The target was an XRE family transcriptional regulator from Actinomycetota.

Target sequence: MKRKVDYRWRLREIMAQHGMFRTNDLTPHLVERGINLSSSQIHRLVTGTPERLSLPVPTALCDIFDLTPADLIVTTAEKVARKTATGHGHQVVDLAETRPTRARERIGGMPRTSGSRP

Starting binder sequence: DDEDEKFAKLYKAFQRVLKKAARKNKGVTKRLVKKLKSSFVSFIFAFVDEGATAKDFERFLKALEKANPDGAELLRAVFEKLREVFEKFLKQ

Folding the sequences together gives this model.
């Protein structure tokens, strides 16, 4: 009948596990592997949930962190009653959890009282 | 570098608070703990990118509680400790 497929992009979690908390922490590692992305592209890669990627990018990420693609992209698939306007009290908890994007993950220009730039 | 190390310590401190509280609350699943930890990662990245105040952290904690009704009691039990961790980090 109906299958809902989705995915979770784990790059931020993996970076955190390796002590990386800046989007630009990835830049030199990507450059070493021939991946030259702009700062805004790297920001979207890290803070967003990409829908389209050239395969060299996830390949490089897997080499940087010693991963398989399944470690980076966790897929889900479930049978879901058709989500109509019926508004049943049942609701699937957001798989992306508590990332309300009021300011959007892509708004990297939000003012910061930053003293340092690496 | 020193800044990355500070954020790593912040994340580990959050993890410890959550894990300790989860051990005391038998109804808390490992899935819930992982989901909460992922949310803290997202908060830290946003903080690095955009900055964050104690008020921003308060909003984050309340949003986290609202998004995780099955974990709301756990979260409320540790809000004060989480605030202490974050406020201590802000003073560095």
């Amino acid at each position: 009948m109906k299958r809902k497929v989705d995915y979770r992009w784990r790059l931020r979690e993996i970076m955190a596990q390796h002590g990386m908390f800046r989007t630009n922490d990835l830049t030199p590692h990507l450059v070493e592997r021939g991946i030259n992305l702009s700062s805004s592209q790297i920001h979207r890669l890290v803070t967003g949930t990409p829908e389209r990627l050239s395969l060299p990018v996830p390949t490089a990420l897997c080499d940087i962190f010693d991963l398989t693609p399944a470690d980076l992209i966790v897929t889900t698939a479930e049978k879901v009653a058709r989500k109509t306007a019926t508004g049943h009290g049942h609701q699937v908890v957001d798989l992306a959890e508590t990332r309300p994007t009021r300011a959007r993950e892509r708004i990297g220009g939000m003012p910061r009282t930053s003293g340092s730039r690496p | 570098d020193d800044e990355d190390e500070k954020f790593a310590k912040l994340y580990k401190a959050f993890q410890r608070v959550l894990k300790k509280a989860a051990r005391k609350n038998k109804g808390v699943t490992k899935r819930l703990v992982k989901k909460l930890k992922s949310s803290f990662v997202s908060f830290i990245f946003a903080f690095v990118d955009e900055g964050a105040t104690a008020k921003d952290f308060e909003r984050f904690l309340k949003a986290l509680e609202k998004a995780n009704p099955d974990g709301a009691e756990l979260l409320r039990a540790v809000f004060e400790k989480l605030r202490e961790v974050f406020e201590k980090f802000l003073k560095q």

All structures and binding outcomes described here were predicted computationally, and none was measured.

In the first trial, Glu3→Trp in the binder's first helix caused a large fall in predicted affinity. Glu3 had rested against the target's Arg22, and with tryptophan in its place the binder could no longer be positioned reliably. An acidic side chain may have suited this positively charged neighbour better than a bulky ring. The starting design remained the incumbent.

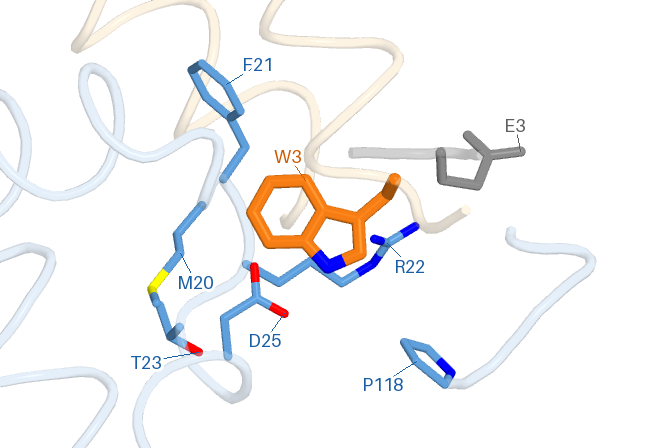
Glu3→Trp is overlaid on the earlier pose near the target's Phe21, Arg22 and Asp25, with the old side chain in gray, the new one in orange and target residues in blue. Here and below, any dashes link polar atoms that lie close in one sampled model; some don't hold up in repeat predictions, and the text doesn't count them.

Val48→Ile, in the second helix, also lowered predicted affinity sharply and was discarded. The valine had lain against the target's Phe21 and Arg22, whereas the variant had no well-defined binding mode. Isoleucine is only one methylene group larger, so the result suggested that there was little spare room here.

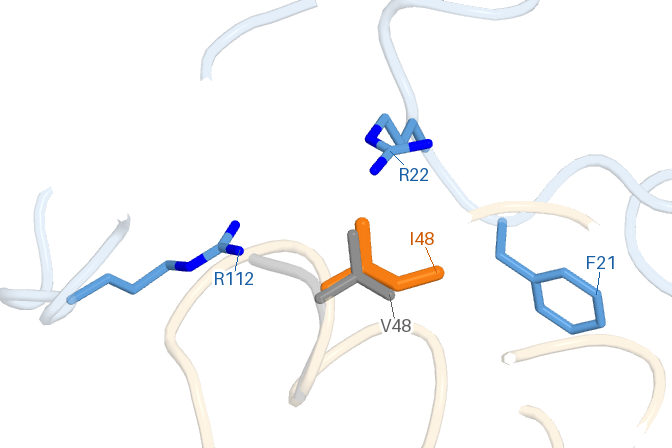
Val48→Ile is overlaid on the earlier pose beside the target's Phe21 and Arg22.

With Ser42→Gln in the third trial, predicted affinity fell steeply. The binder's serine had only grazed the target's Arg12, yet replacing it left the complex uncertain. So light a contact did not explain the loss, although the longer glutamine may have crowded the site. Serine was retained.

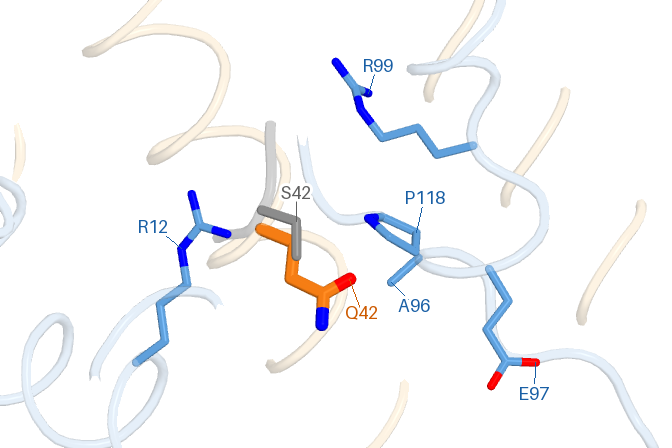
Ser42→Gln is shown with target residues including Arg12, Glu97 and Arg99.

The fourth trial, Glu50→Lys, produced another large drop in predicted affinity. Glu50 of the binder had made only marginal contact with the target's Ile107, and the lysine variant could not be placed with confidence. Removing an acid may have been unfavourable against an arginine-rich target, but the contacts offered no direct explanation. The incumbent stood.

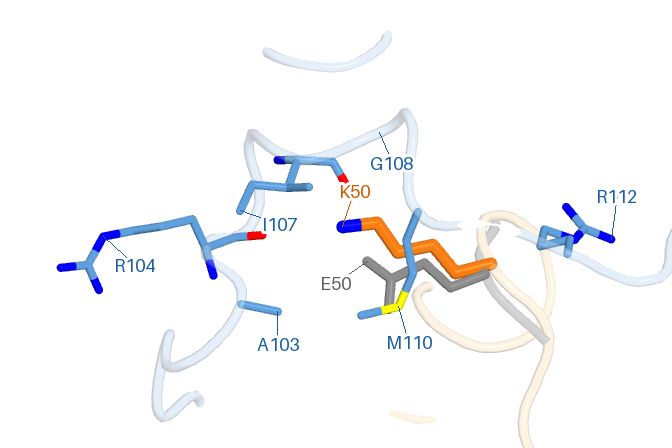
Glu50→Lys is overlaid on the earlier pose near the target's Arg104, Ile107 and Arg112.

Predicted affinity fell heavily with Phe45→Ala/Ala63→Leu, and the pair was rejected. Phe45, in the binder's second helix, had been seated among the target's Arg12, Met15, Phe21 and Val46, while Ala63 in the third helix had merely brushed Thr98. No dependable complex emerged for the variant. Loss of the ring from a largely nonpolar pocket was the likelier cause, although the trial did not separate the substitutions.

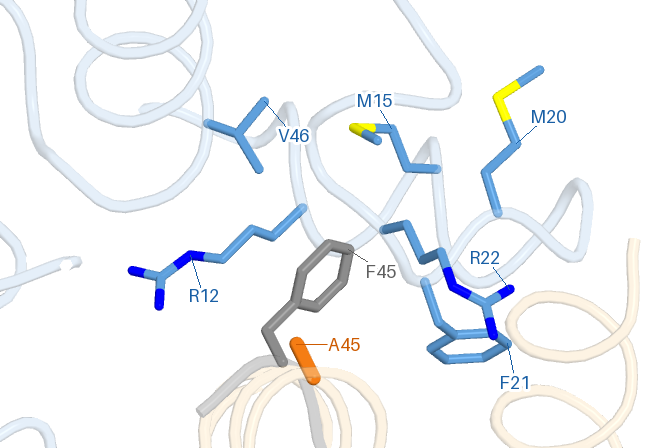
Phe45→Ala is overlaid on the earlier pose among the target's Arg12, Met15, Phe21 and Val46.

The sixth trial combined Asp1→Glu/Phe45→Ile, and predicted affinity was again far below the incumbent's. Asp1, at the binder's tip, had scarcely reached the target's Arg22, and its replacement preserved the charge. Isoleucine kept position 45 hydrophobic but lacked the reach and flat face of phenylalanine. The binder's placement became uncertain, and neither change was kept. Both trials at position 45 were consistent with a need for the ring, though each included a second substitution.

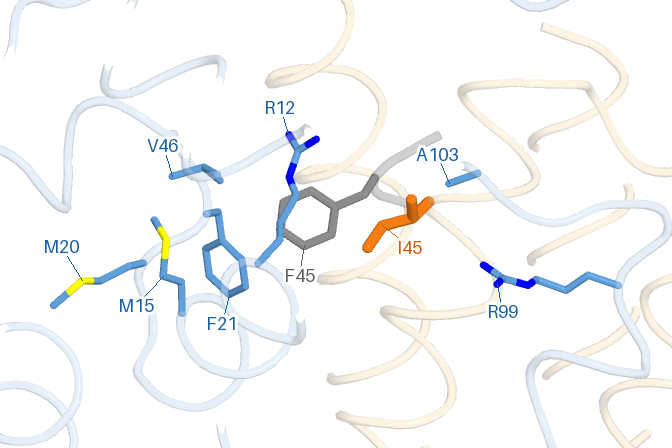
Phe45→Ile is shown with target residues including Arg12, Met15, Phe21 and Val46.

For Phe7→Tyr/Glu50→Gly, predicted affinity fell, though less severely, and the starting design stayed in place. Phe7 in the first helix had leaned on the target's Phe21, and Glu50 had lightly touched Ile107. The variant lacked a trustworthy pose. Tyrosine added a polar hydroxyl to a nonpolar contact, while glycine removed an acid and tends to loosen helices. Either could have been responsible.

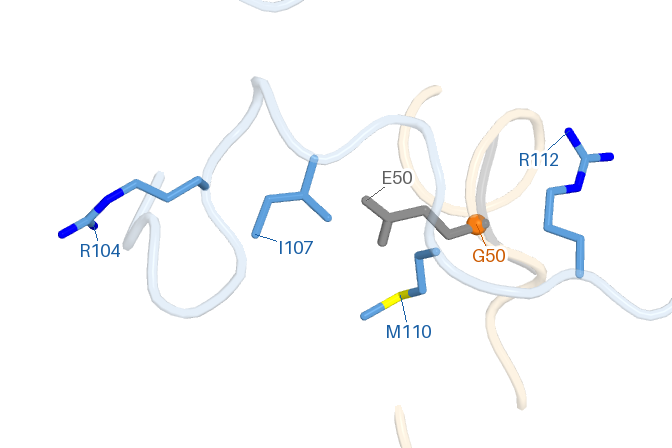
Glu50→Gly is overlaid on the earlier pose near the target's Arg104, Ile107 and Arg112.

In the eighth trial, Asp4→Glu/Asp49→Glu raised predicted affinity, and the variant became the incumbent. The binder's Asp4 had formed a salt bridge with the target's Arg22 while lying near the like-charged Asp25. Glu4 lost the bridge and remained near Asp25. At position 49, a hydrogen bond to the target's His43 gave way to a faint contact with Thr23. These local changes hardly explained a gain, but the binder also shifted, bringing its Ala8, Lys35 and Phe60 against the target's Phe21, Val92 and Leu95, respectively. The longer acids may have favoured this new seating, with neither individually accountable for it.

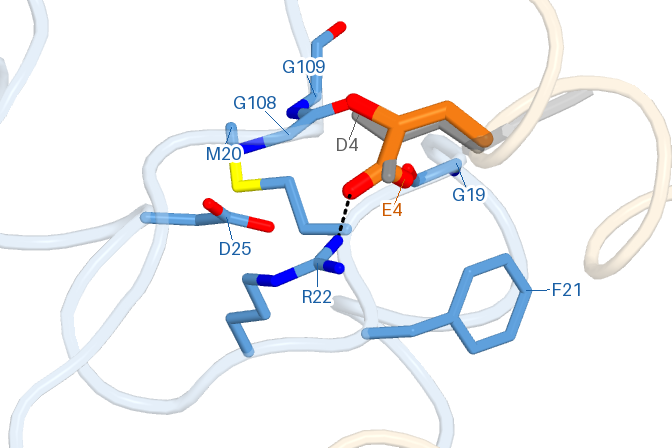
Asp4→Glu is shown near the target's Phe21, Arg22 and Asp25, with the old binder overlaid on the new pose.

Lys35→Leu/Phe43→His, both in the second helix, brought a steep decline in predicted affinity and were not carried forward. Lys35 had lain along the target's Gln91 and Val92, whereas Phe43 had no persistent partner on the target. The variant did not settle into a reliable complex. Leucine may have suited the surface position poorly, or the more polar histidine may have disturbed the binder's own packing.

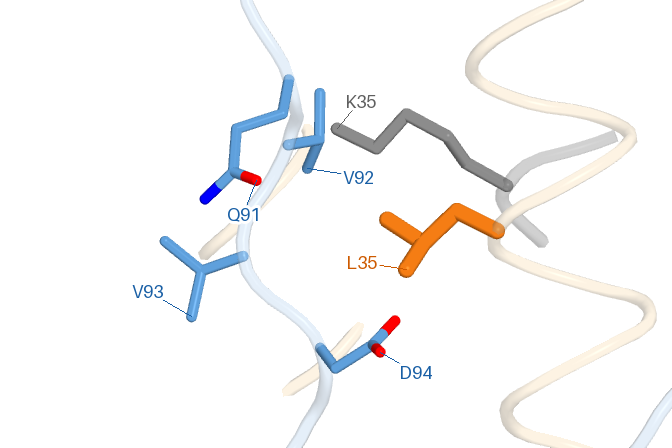
Lys35→Leu is overlaid on the earlier pose beside the target's Gln91 and Val92.

The tenth trial introduced Glu4→Tyr, and predicted affinity dropped markedly. The substitution removed a negative charge from the vicinity of the target's Asp25, which might have relieved repulsion, yet no credible pose remained. Position 4 appeared to accommodate an acid, with the positive Arg22 nearby, more readily than a large neutral ring. Glu4 was kept.

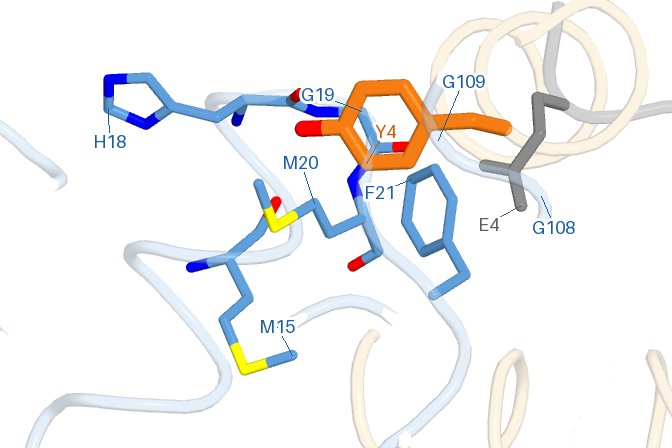
Glu4→Tyr is overlaid on the earlier pose near the target's Gly19, Met20 and Phe21.

With Phe7→Ala, predicted affinity rose, giving a new incumbent. Alanine still contacted the target's Phe21, as the much larger phenylalanine had. The binder moved, and its Lys35 and Phe60 lost their contacts with the target's Val92 and Leu95, which were evidently dispensable. A methyl group probably allowed the first helix to sit more comfortably against Phe21 while keeping the contact nonpolar.

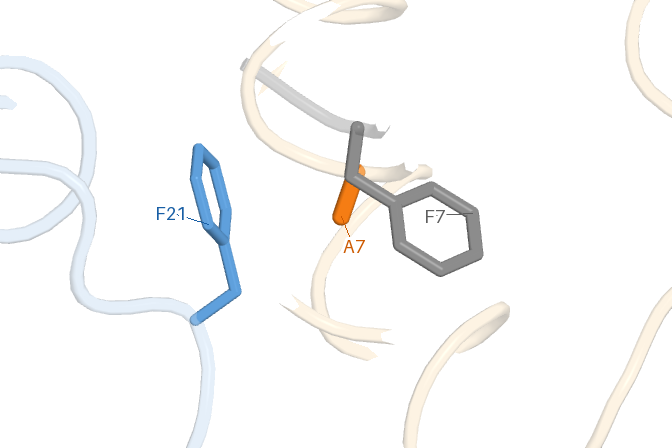
Phe7→Ala is shown beside the target's Phe21.

Lys34→Gln, in the twelfth trial, increased predicted affinity further and was adopted. The lysine, in the binder's second helix, had made no lasting contact with the target. After a shift in pose, glutamine lay against Arg8, on a target strand, and formed a hydrogen bond with Glu13, on a target helix. A neutral amide plausibly suited this mixed-charge patch because it could donate a hydrogen bond to the acid without repelling the arginine.

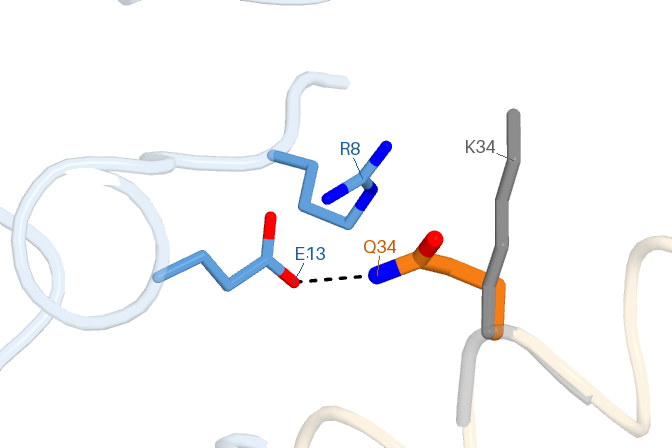
Lys34→Gln is shown with the target's Arg8 and Glu13, with the old binder overlaid on the new pose.

A large loss of predicted affinity followed Glu49→Tyr, which was set aside. In the incumbent, the binder's Glu49 had by then formed a hydrogen bond to the backbone of the target's Thr23. With tyrosine, the arrangement of the complex was unresolved. Both aspartate and glutamate had found hydrogen-bond partners from this position, and a rigid ring probably could not present its hydroxyl in the same way.

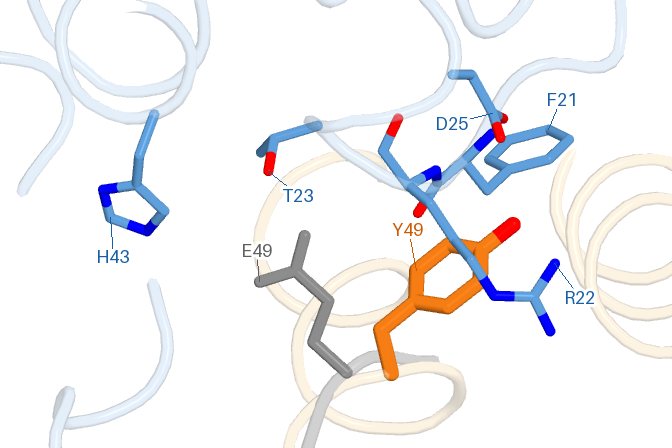
Glu49→Tyr is overlaid on the earlier pose near the target's Arg22, Thr23 and His43.

The fourteenth trial, Ala52→Leu/Arg59→Leu, left predicted affinity essentially unchanged. Neither position, one in a binder loop and the other in the third helix, engaged the target consistently before or after substitution, although the pose shifted. The added hydrophobic groups apparently found nothing to bury themselves against, and the incumbent was retained.

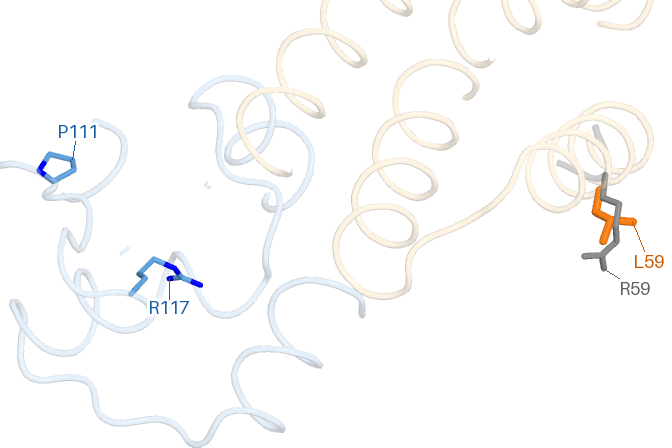
Arg59→Leu is shown with the target's Pro111 and Arg117.

Predicted affinity fell sharply with Ala7→Glu. The glutamate kept the contact with the target's Phe21 and even gained a salt bridge to Arg22. However, the binder shifted, and its Glu4 lost the interactions it held in the incumbent: hydrogen bonds to the backbone of Phe21 and Arg22, and a salt bridge to Arg22. The new acid seemed to compete with its neighbour, displacing more than it supplied. Alanine, the smallest residue tried at position 7, was kept.

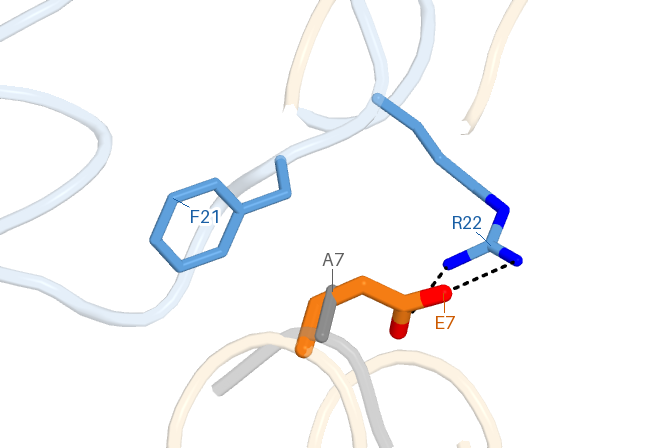
Ala7→Glu is shown beside the target's Phe21 and Arg22, with the old binder overlaid on the new pose.

In the sixteenth trial, Ser38→Lys greatly reduced predicted affinity and was rejected. The binder's serine had been hydrogen-bonded to the target's Glu13. Lysine could in principle have paired with that acid, but the variant had no convincing binding mode. Its side chain was probably too long for a gap that a short hydroxyl-bearing residue had spanned.

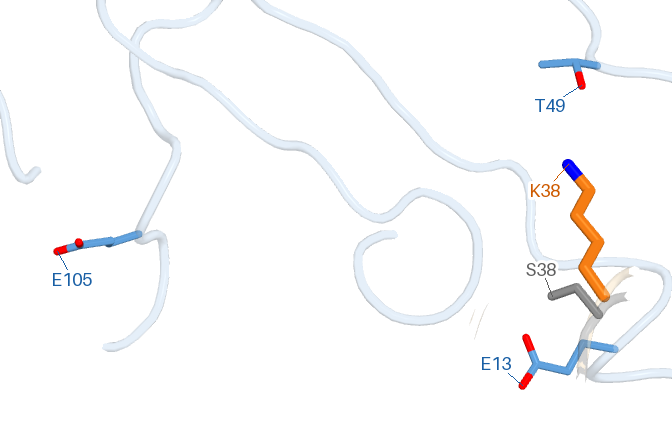
Ser38→Lys is shown with the target's Glu13, Thr49 and Glu105.

With Val41→Ile/Ile44→Leu, both in the second helix, predicted affinity rose and the variant replaced the incumbent. Val41 had contacted the target's Arg12 and Ala16, and isoleucine extended this contact to Glu13. Leu44 lay against the target's Phe21, as Ile44 had. The pose adjusted, and the binder's Glu49 gained contact with Arg22. These modest changes in hydrophobic shape may have improved the fit, although their contributions were not separated.

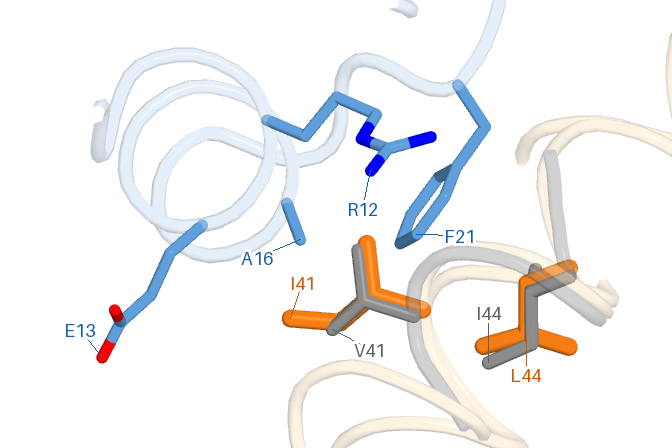
Val41→Ile/Ile44→Leu is shown against the target's Arg12, Glu13, Ala16 and Phe21.

This variant was the best design overall. It carried Asp4→Glu/Phe7→Ala/Lys34→Gln/Val41→Ile/Ile44→Leu/Asp49→Glu, had a confidently modelled interface, and far exceeded the starting design in predicted affinity.

Final binder sequence: DDEEEKAAKLYKAFQRVLKKAARKNKGVTKRLVQKLKSSFISFLFAFVEEGATAKDFERFLKALEKANPDGAELLRAVFEKLREVFEKFLKQ

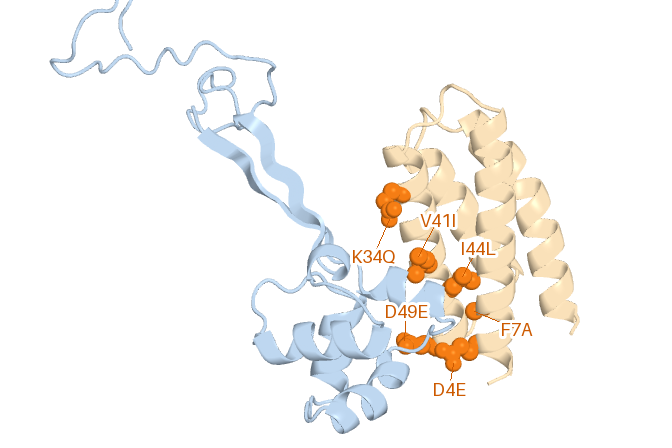
The whole final complex is shown with the target in pale blue, the binder in pale orange and the side chains that differ from the starting design as orange spheres.

Taken together, the predictions favoured a closely fitted nonpolar core around the target's Phe21, formed by the binder's Ala7, Tyr11, Leu44, Phe45 and Val48. Position 7 did best when small, and position 48 preferred valine to isoleucine. The ring of Phe45, which also reached the target's Arg12, Met15, Arg22, Thr23 and Val46, appeared worth preserving, while Ile41 covered the target helix at Arg12, Glu13 and Ala16.

Around this core, the predictions favoured polar side chains of suitable length. At one edge were the binder's acids: Asp1 formed a salt bridge with the target's Arg22, Glu4 bonded to the backbone of Phe21 and Arg22, and Glu49 bonded to Thr23. At the other, the binder's neutral Gln34 and basic Lys37 engaged Glu13, and Ser42 bonded to Arg12. The predictions disfavoured aromatic rings in place of the acids at positions 3, 4 and 49, lysine at 50, long side chains in place of the serines at 38 and 42, and an extra acid at 7, whose new salt bridge came at the expense of interactions already in place.